Substitutions in a minibinder against a Photorhabdus luminescens protein

The target is a protein listed as Photorhabdus luminescens subsp. laumondii TTO1 complete genome segment 8/17.

Target sequence: MIMGILTGSDTPIPGKSYIIHPYPAGDYATAVTVASIFHAAPGSVSLAIWESTVPYQKFECVGDGKGRGYLGFICRASPVSDRGAYLGYNAHEILICKAQYQQKWEDMVVVERPAGGFEWCMRKDDHLAFVGIQGHIQLKIFRDFTTTWGFTEWF

Starting binder sequence: SLKKLLKEFKKWAKSLGDDLDEIIAEIIAIIYDNIPIIVKVKKKGKVSKKKIKKQVDLLLEWIKELDWEGHEKEKKYLKKILKKLKKLI

Backbone model:
Amino acid sequence: MIMGILTGSDTPIPGKSYIIHPYPAGDYATAVTVASIFHAAPGSVSLAIWESTVPYQKFECVGDGKGRGYLGFICRASPVSDRGAYLGYNAHEILICKAQYQQKWEDMVVVERPAGGFEWCMRKDDHLAFVGIQGHIQLKIFRDFTTTWGFTEWF
Amino acid sequence: SLKKLLKEFKKWAKSLGDDLDEIIAEIIAIIYDNIPIIVKVKKKGKVSKKKIKKQVDLLLEWIKELDWEGHEKEKKYLKKILKKLKKLI
Repeated sequence: MIMGILTGSDTPIPGKSYIIHPYPAGDYATAVTVASIFHAAPGSVSLAIWESTVPYQKFECVGDGKGRGYLGFICRASPVSDRGAYLGYNAHEILICKAQYQQKWEDMVVVERPAGGFEWCMRKDDHLAFVGIQGHIQLKIFRDFTTTWGFTEWF
Repeated sequence: SLKKLLKEFKKWAKSLGDDLDEIIAEIIAIIYDNIPIIVKVKKKGKVSKKKIKKQVDLLLEWIKELDWEGHEKEKKYLKKILKKLKKLI
């Protein structure tokens, strides 16, 4: 398998780990990051400067285990538990990394775009919502498509 | 110095207690994690000063766009710290 060399980003594969980032990464690269230091709100999610030695920027891709075709992402470094946590969203539609199990709010679909990169979608009510960026820093789900994402394998 | 700034910021953050609104606490957590990463990246020297300053500017812009709902003191302090951080880059 060509590990994303041709595109600079790959379709996520269960069992592999990724940096999740806006596509294209460009000269200025940021990555989805789990808050691991601030004790008052562990498992908060943001975009921070991509730094390969930061373990809370590493997300393990998993399948749903039920054959439904959904993916999930686990940050093992999430401070919420010793086993980490699933990436998902909260009641305010803000991305968080706090869940101990993959349920509806952690179910994801990733769709490759013809021009490169991916639409990153999550289940919301009876539809799919797009993961996007608000204010350059915060991640939320949106009705409209606002961000193209890349998944770069973490070795 | 960046070390002094980071120490002051961590001390301030610890002083905030449990009276924070959930949304405000998440905003502070995002900034709180961004700052040490900025310091680490600056120390490693692999990312240009221009790019690091851009991240600080994005944080400042983001803070301005948020609804702080009675947490104006926290907003003001975070702006002050980010401006100091930018000068030290």

All structures and outcomes here are computed predictions, judged at the binding interface, rather than measurements.

Trial 1 makes A29→Y in the binder's second helix, where alanine rests against target F38. The prediction: a far worse binder. The variant cannot be placed reliably on the target, plausibly because a tyrosine ring does not fit where a methyl group sat. The starting design remains the parent sequence, on which the next trial is built.

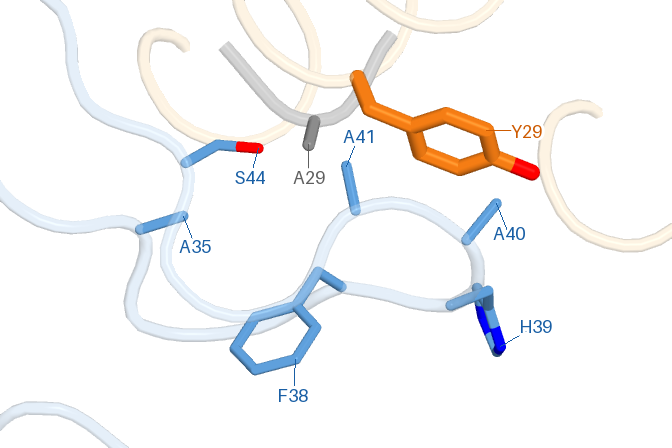
A29→Y near target F38, A41 and S44, with the old side chain gray, the new one orange and target residues blue. The close-ups each come from a single predicted structure, whose polar contacts are dashed; a bond that most other predictions lack is treated as absent in the text.

Trial 2 combines I30→H/Y32→V/K40→Y/W62→L. In helix 2, I30 touches target V45 and S46, Y32 meets target I37 and F38, and K40 hydrogen-bonds to target T53. In helix 3, W62 covers target G135, I137 and Q138. Engineered into the parent sequence, the set greatly loosens predicted binding. H30 bonds to the target's V45 backbone, and V32 and Y40 keep the old partners, but L62 reaches only I137, and binder Q55 loses its bond to the target's L47 backbone. These losses may matter, though no one substitution can be blamed.

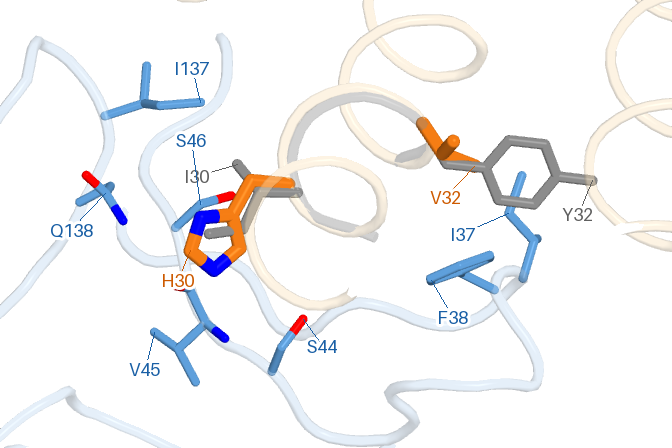
I30→H/Y32→V beside target I37, F38, V45 and S46.

Trial 3 makes D33→E in helix 2. The aspartate touches target A35 and hydrogen-bonds to the backbone of target S36 and I37. The substitution leaves the design a stronger predicted binder and joins the parent sequence. E33 bonds to both the backbone and side chain of S36 and nestles among target A35, I37 and Y56. The extra methylene probably improves the fit to this loop, outweighing the loss of a salt bridge between binder E26 and target K98.

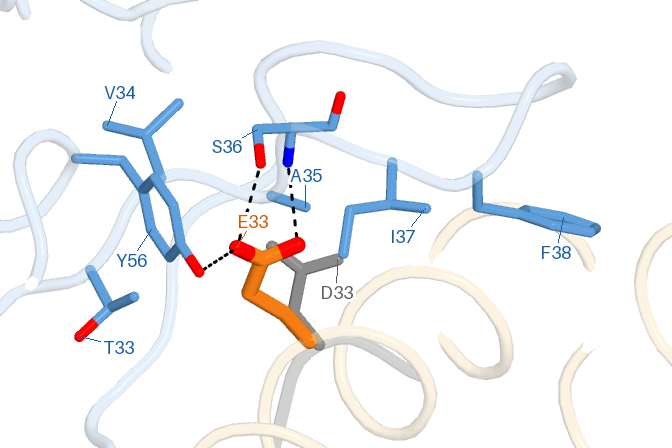
D33→E with target A35, S36, I37 and Y56.

Trial 4 tests L16→Y/Y32→W/K40→S/K51→I. L16, in the loop after helix 1, contacts target F38 and H39; Y32 meets target I37 and F38; K40 reaches target E51 and T53; and K51, in helix 3, leans on target Y28. The computed verdict is inconsequential, and the parent sequence stands. W32 and I51 keep the old contacts, while Y16 leaves F38 and S40 has no stable partner. Binder K44 takes over the bond to T53, which may compensate.

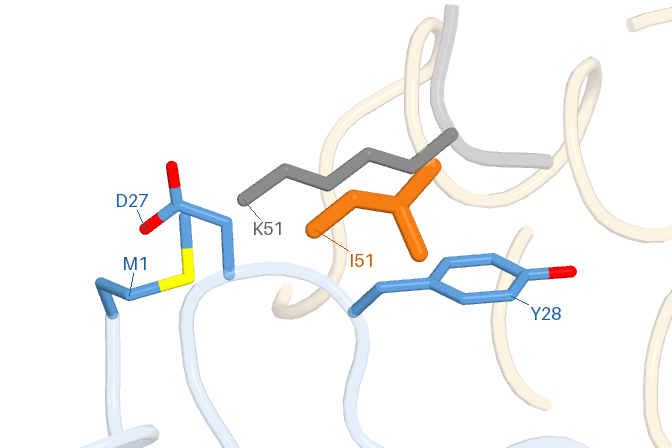
K51→I beside target D27 and Y28.

Trial 5 makes N34→S/K51→G/I52→V/Q55→M. N34, in helix 2, touches target A48. In helix 3, K51 meets target Y28, I52 grazes target I49, and Q55 lies against I49 while hydrogen-bonding to Y28 and the target's L47 backbone. The modelled result: a much worse binder. No dependable complex emerges. Methionine cannot reproduce glutamine's hydrogen bonds, and glycine tends to destabilize helices, so either could contribute.

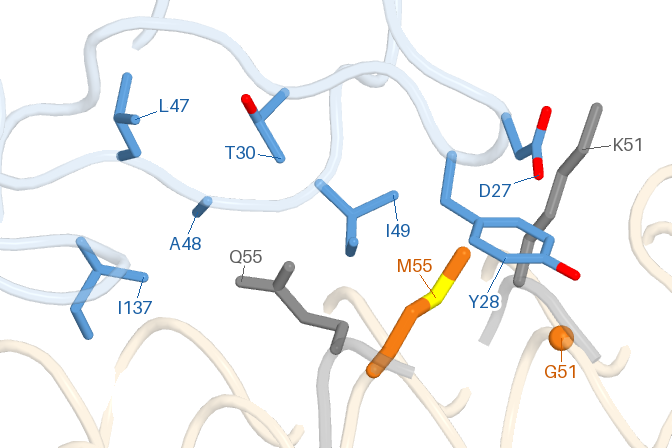
Q55→M/K51→G near target Y28, L47 and I49.

Trial 6 makes A29→F, replacing the alanine that now sits against target F38 and A41. Built into the parent sequence, it is predicted to loosen binding sharply. The binder's placement is again uncertain. Since phenylalanine lacks tyrosine's hydroxyl, the bulk of the ring is the likely problem for both.

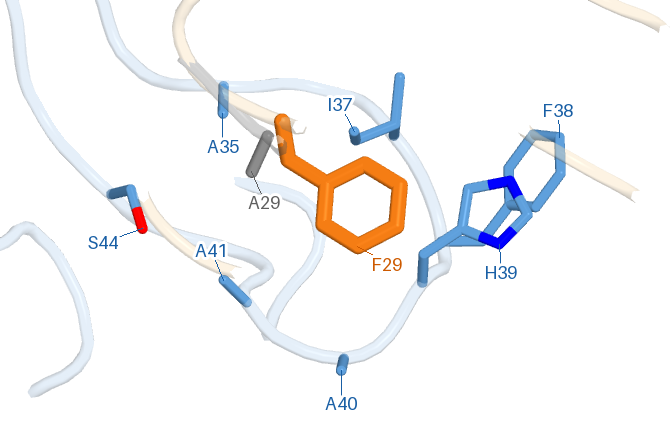
A29→F among target F38, A41 and S44.

Trial 7 makes E33→Y, at the glutamate bonded to target S36. It leaves the design a far weaker binder in the prediction. Y33 touches target T33, A35 and Y56 but gives up the S36 hydrogen bonds, and binder Q55 loses its bond to target L47. A ring apparently cannot stand in for a well-placed carboxylate at this loop.

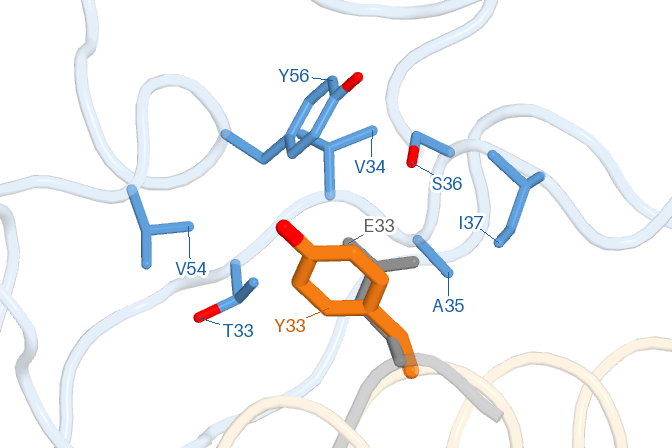
E33→Y with target T33, A35, S36 and Y56.

Trial 8 isolates Y32→V, where the ring lies against target I37 and F38. The predicted verdict is neutral, and tyrosine stays. Valine reaches both residues, suggesting that a small hydrophobic group suffices and that the loss in trial 2 involves the other substitutions.

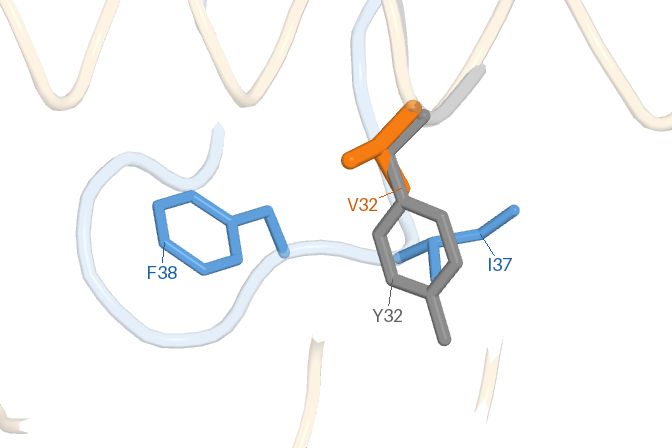
Y32→V beside target I37 and F38.

Trial 9 makes Q55→A, removing the amide that bonds to target Y28 and the L47 backbone. The computed outcome: a far worse binder. The variant finds no convincing position on the target. This single change points to glutamine as an anchor, probably through its reach and hydrogen bonding, and its absence could also explain trial 5.

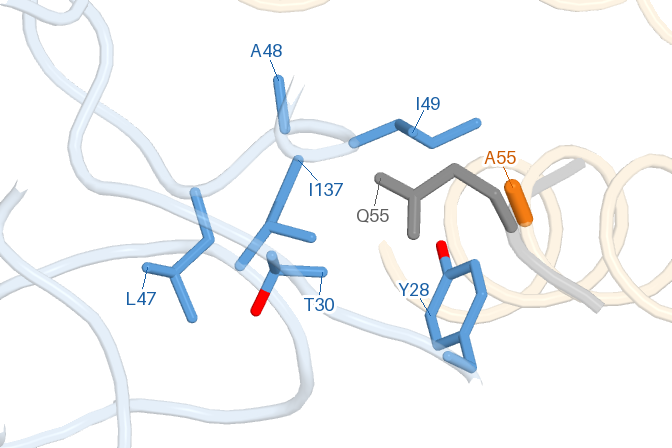
Q55→A near target Y28, L47 and I49.

Trial 10 makes K46→G in the loop between helices 2 and 3, where lysine has no lasting target contact. Introduced into the parent sequence, it preserves predicted binding and is not kept. Glycine has no steady partner either, as befits a position outside the interface.

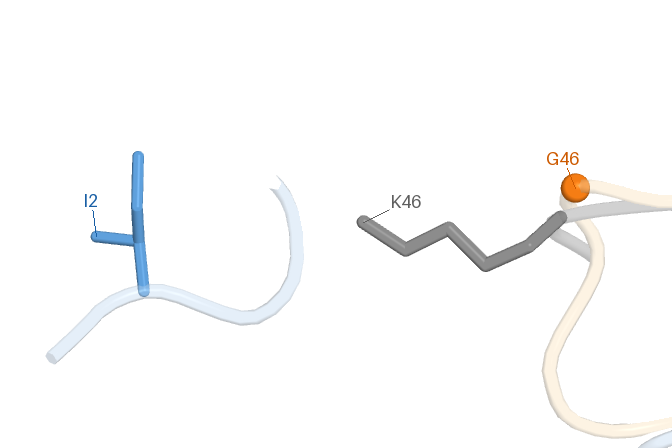
K46→G with target I2.

Trial 11 combines D18→H/A25→Q/A29→N/K44→T. Loop residue D18 hydrogen-bonds to target H39. Along helix 2, A25 touches target A40, A29 meets target F38 and A41, and K44 forms a salt bridge with target E51. The set leaves the design a much weaker predicted binder. N29 gains bonds to target S44 and the A41 backbone, but H18 loses H39, T44 loses the salt bridge and Q25 only skims the surface. Both the lost polar contacts and crowding at the former alanines may be responsible.

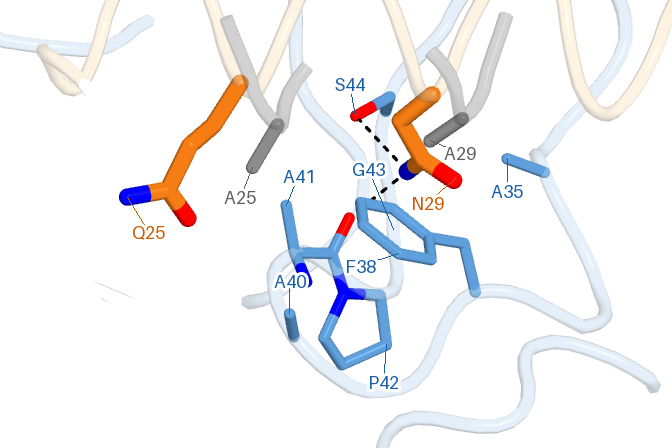
A29→N/A25→Q near target F38, A40, A41 and S44.

Trial 12 makes W62→Y, where tryptophan covers target G135 and I137. The modelled effect is negligible, so the parent sequence is unchanged. Tyrosine retains both contacts and adds a hydrogen bond to target Q138. The aromatic face seems to matter more than the added bond.

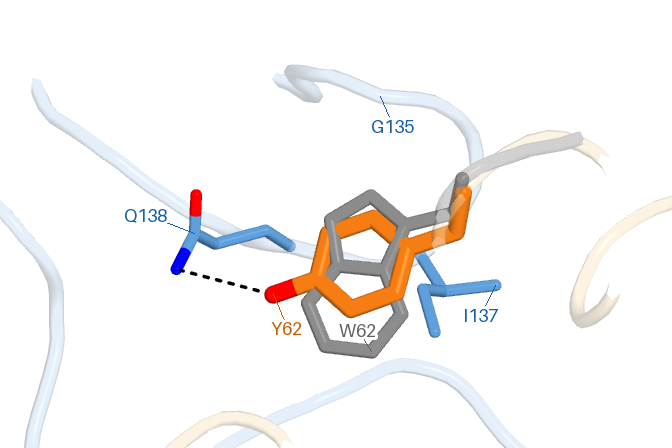
W62→Y against target G135, I137 and Q138.

Trial 13 makes A25→E, at the alanine facing target A40. The prediction: a much poorer binder. E25 still touches A40, but the binder's loop loses the contacts of D18 with target H39 and L20 with target F38. A longer side chain may disturb this close approach, which would also fit glutamine in trial 11.

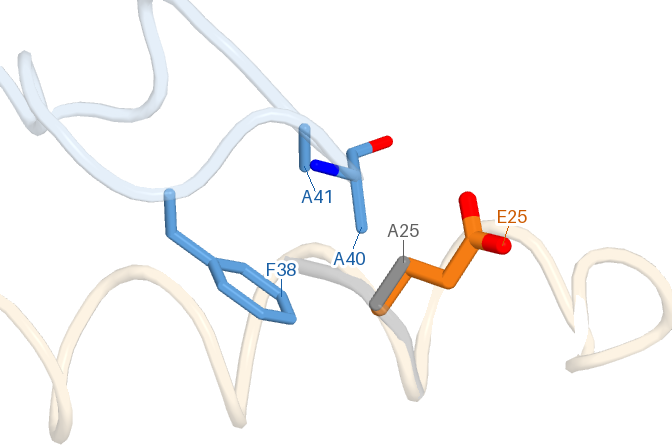
A25→E beside target F38, A40 and A41.

Trial 14 makes L58→N in helix 3, where leucine touches target H136. Engineered into the parent sequence, it tightens predicted binding and is carried forward. N58 keeps that contact and hydrogen-bonds to target Y28, while binder E33 gains a bond to the target's I37 backbone. A small amide may suit these polar rings better than leucine does.

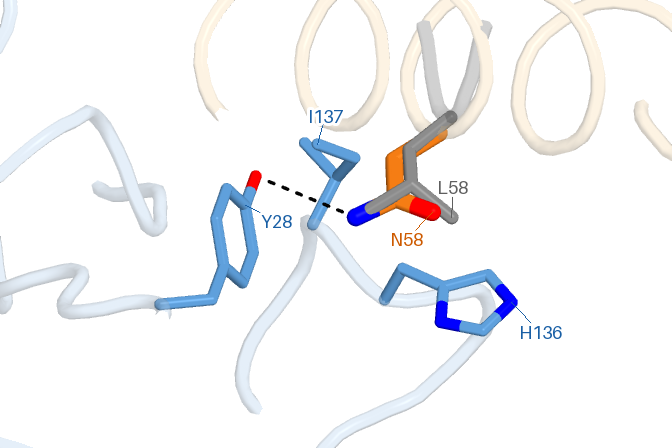
L58→N with target Y28, H136 and I137.

Trial 15 tests L16→F/E26→I/W62→F/K64→E. L16 contacts target F38 and H39, E26 in helix 2 brushes target residues including S44 and I94, W62 covers target G135, I137 and Q138, and K64 in helix 3 has no stable partner. The set leaves the design a stronger predicted binder and is adopted. Both phenylalanines preserve the old contacts, I26 remains marginal and E64 stays unengaged. Elsewhere, binder E22 and I23 gain contact with target H92, and binder E61 with target H136. The helices may settle more favorably, but the contacts do not reveal which substitution is responsible.

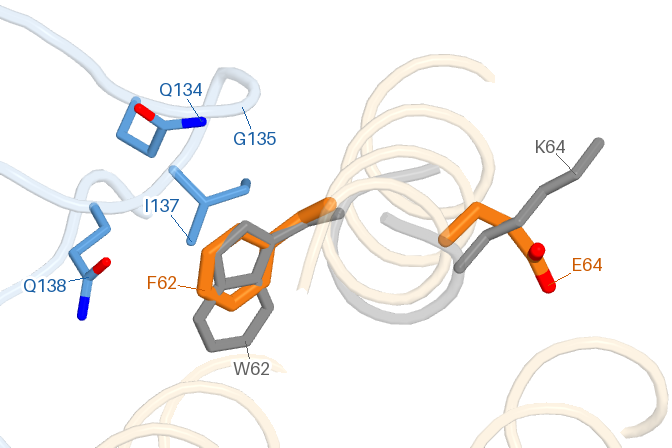
W62→F/K64→E near target G135, I137 and Q138.

Trial 16 makes E65→K in helix 3, reversing the charge of a residue hydrogen-bonded to target Q134. The computed verdict is inconsequential, and glutamate stays. K65 makes no persistent contact, so the bond probably contributes little.

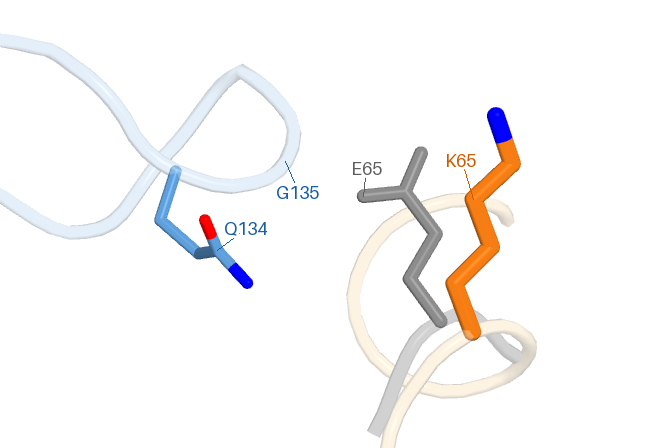
E65→K beside target Q134 and G135.

Trial 17 combines F16→L/Y32→L/E33→N/F62→W. F16 and Y32 both touch target F38, E33 now hydrogen-bonds to target S36, I37 and Y56, and F62 lies over target G135, I137 and Q138. The modelled result: a far worse binder. L16 and W62 keep the existing contacts, and L32 holds F38 but loses I37. N33 bonds to the backbone of target V34 and S36 but no longer reaches I37 or Y56. Shortening and neutralizing residue 33 is a likely cause, although this trial does not isolate it.

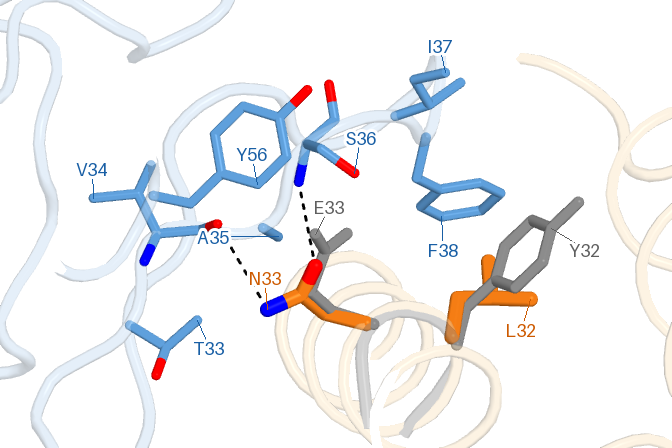
E33→N/Y32→L with target V34, S36, I37, F38 and Y56.

The best design is that of trial 15. It carries L16→F/E26→I/D33→E/L58→N/W62→F/K64→E, has a confidently modelled interface and is predicted to bind far better than the start.

Final sequence: SLKKLLKEFKKWAKSFGDDLDEIIAIIIAIIYENIPIIVKVKKKGKVSKKKIKKQVDNLLEFIEELDWEGHEKEKKYLKKILKKLKKLI

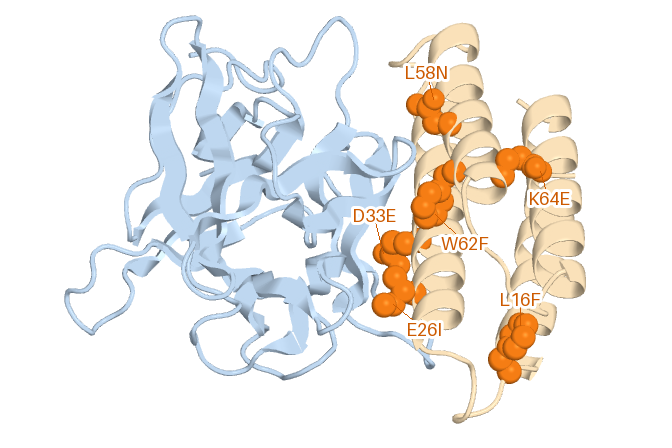
The final complex, with the target pale blue, the binder pale orange and side chains that differ from the start as orange spheres.

Against this target, the predictions favor a binder anchored by glutamate at 33, bonded to the target loop around S36, and glutamine at 55, bonded to the target's L47 backbone. They prefer asparagine to leucine at 58, beside target H136, although its bond to target Y28 does not persist in the final model. Binder positions 13, 16, 20, 28, 29 and 32 surround target F38 with hydrophobic groups, and valine serves as well as tyrosine at 32. At 62, tryptophan, tyrosine and phenylalanine all cover target G135 and I137, while 46 and 65 tolerate the changes tried.

The predictions also favor keeping alanine at 25 and 29, where helix 2 runs close to target F38, A40 and A41. The changes to avoid are larger side chains at those two positions, a ring at 33 and probably a short neutral side chain there too, and removal of the amide at 55.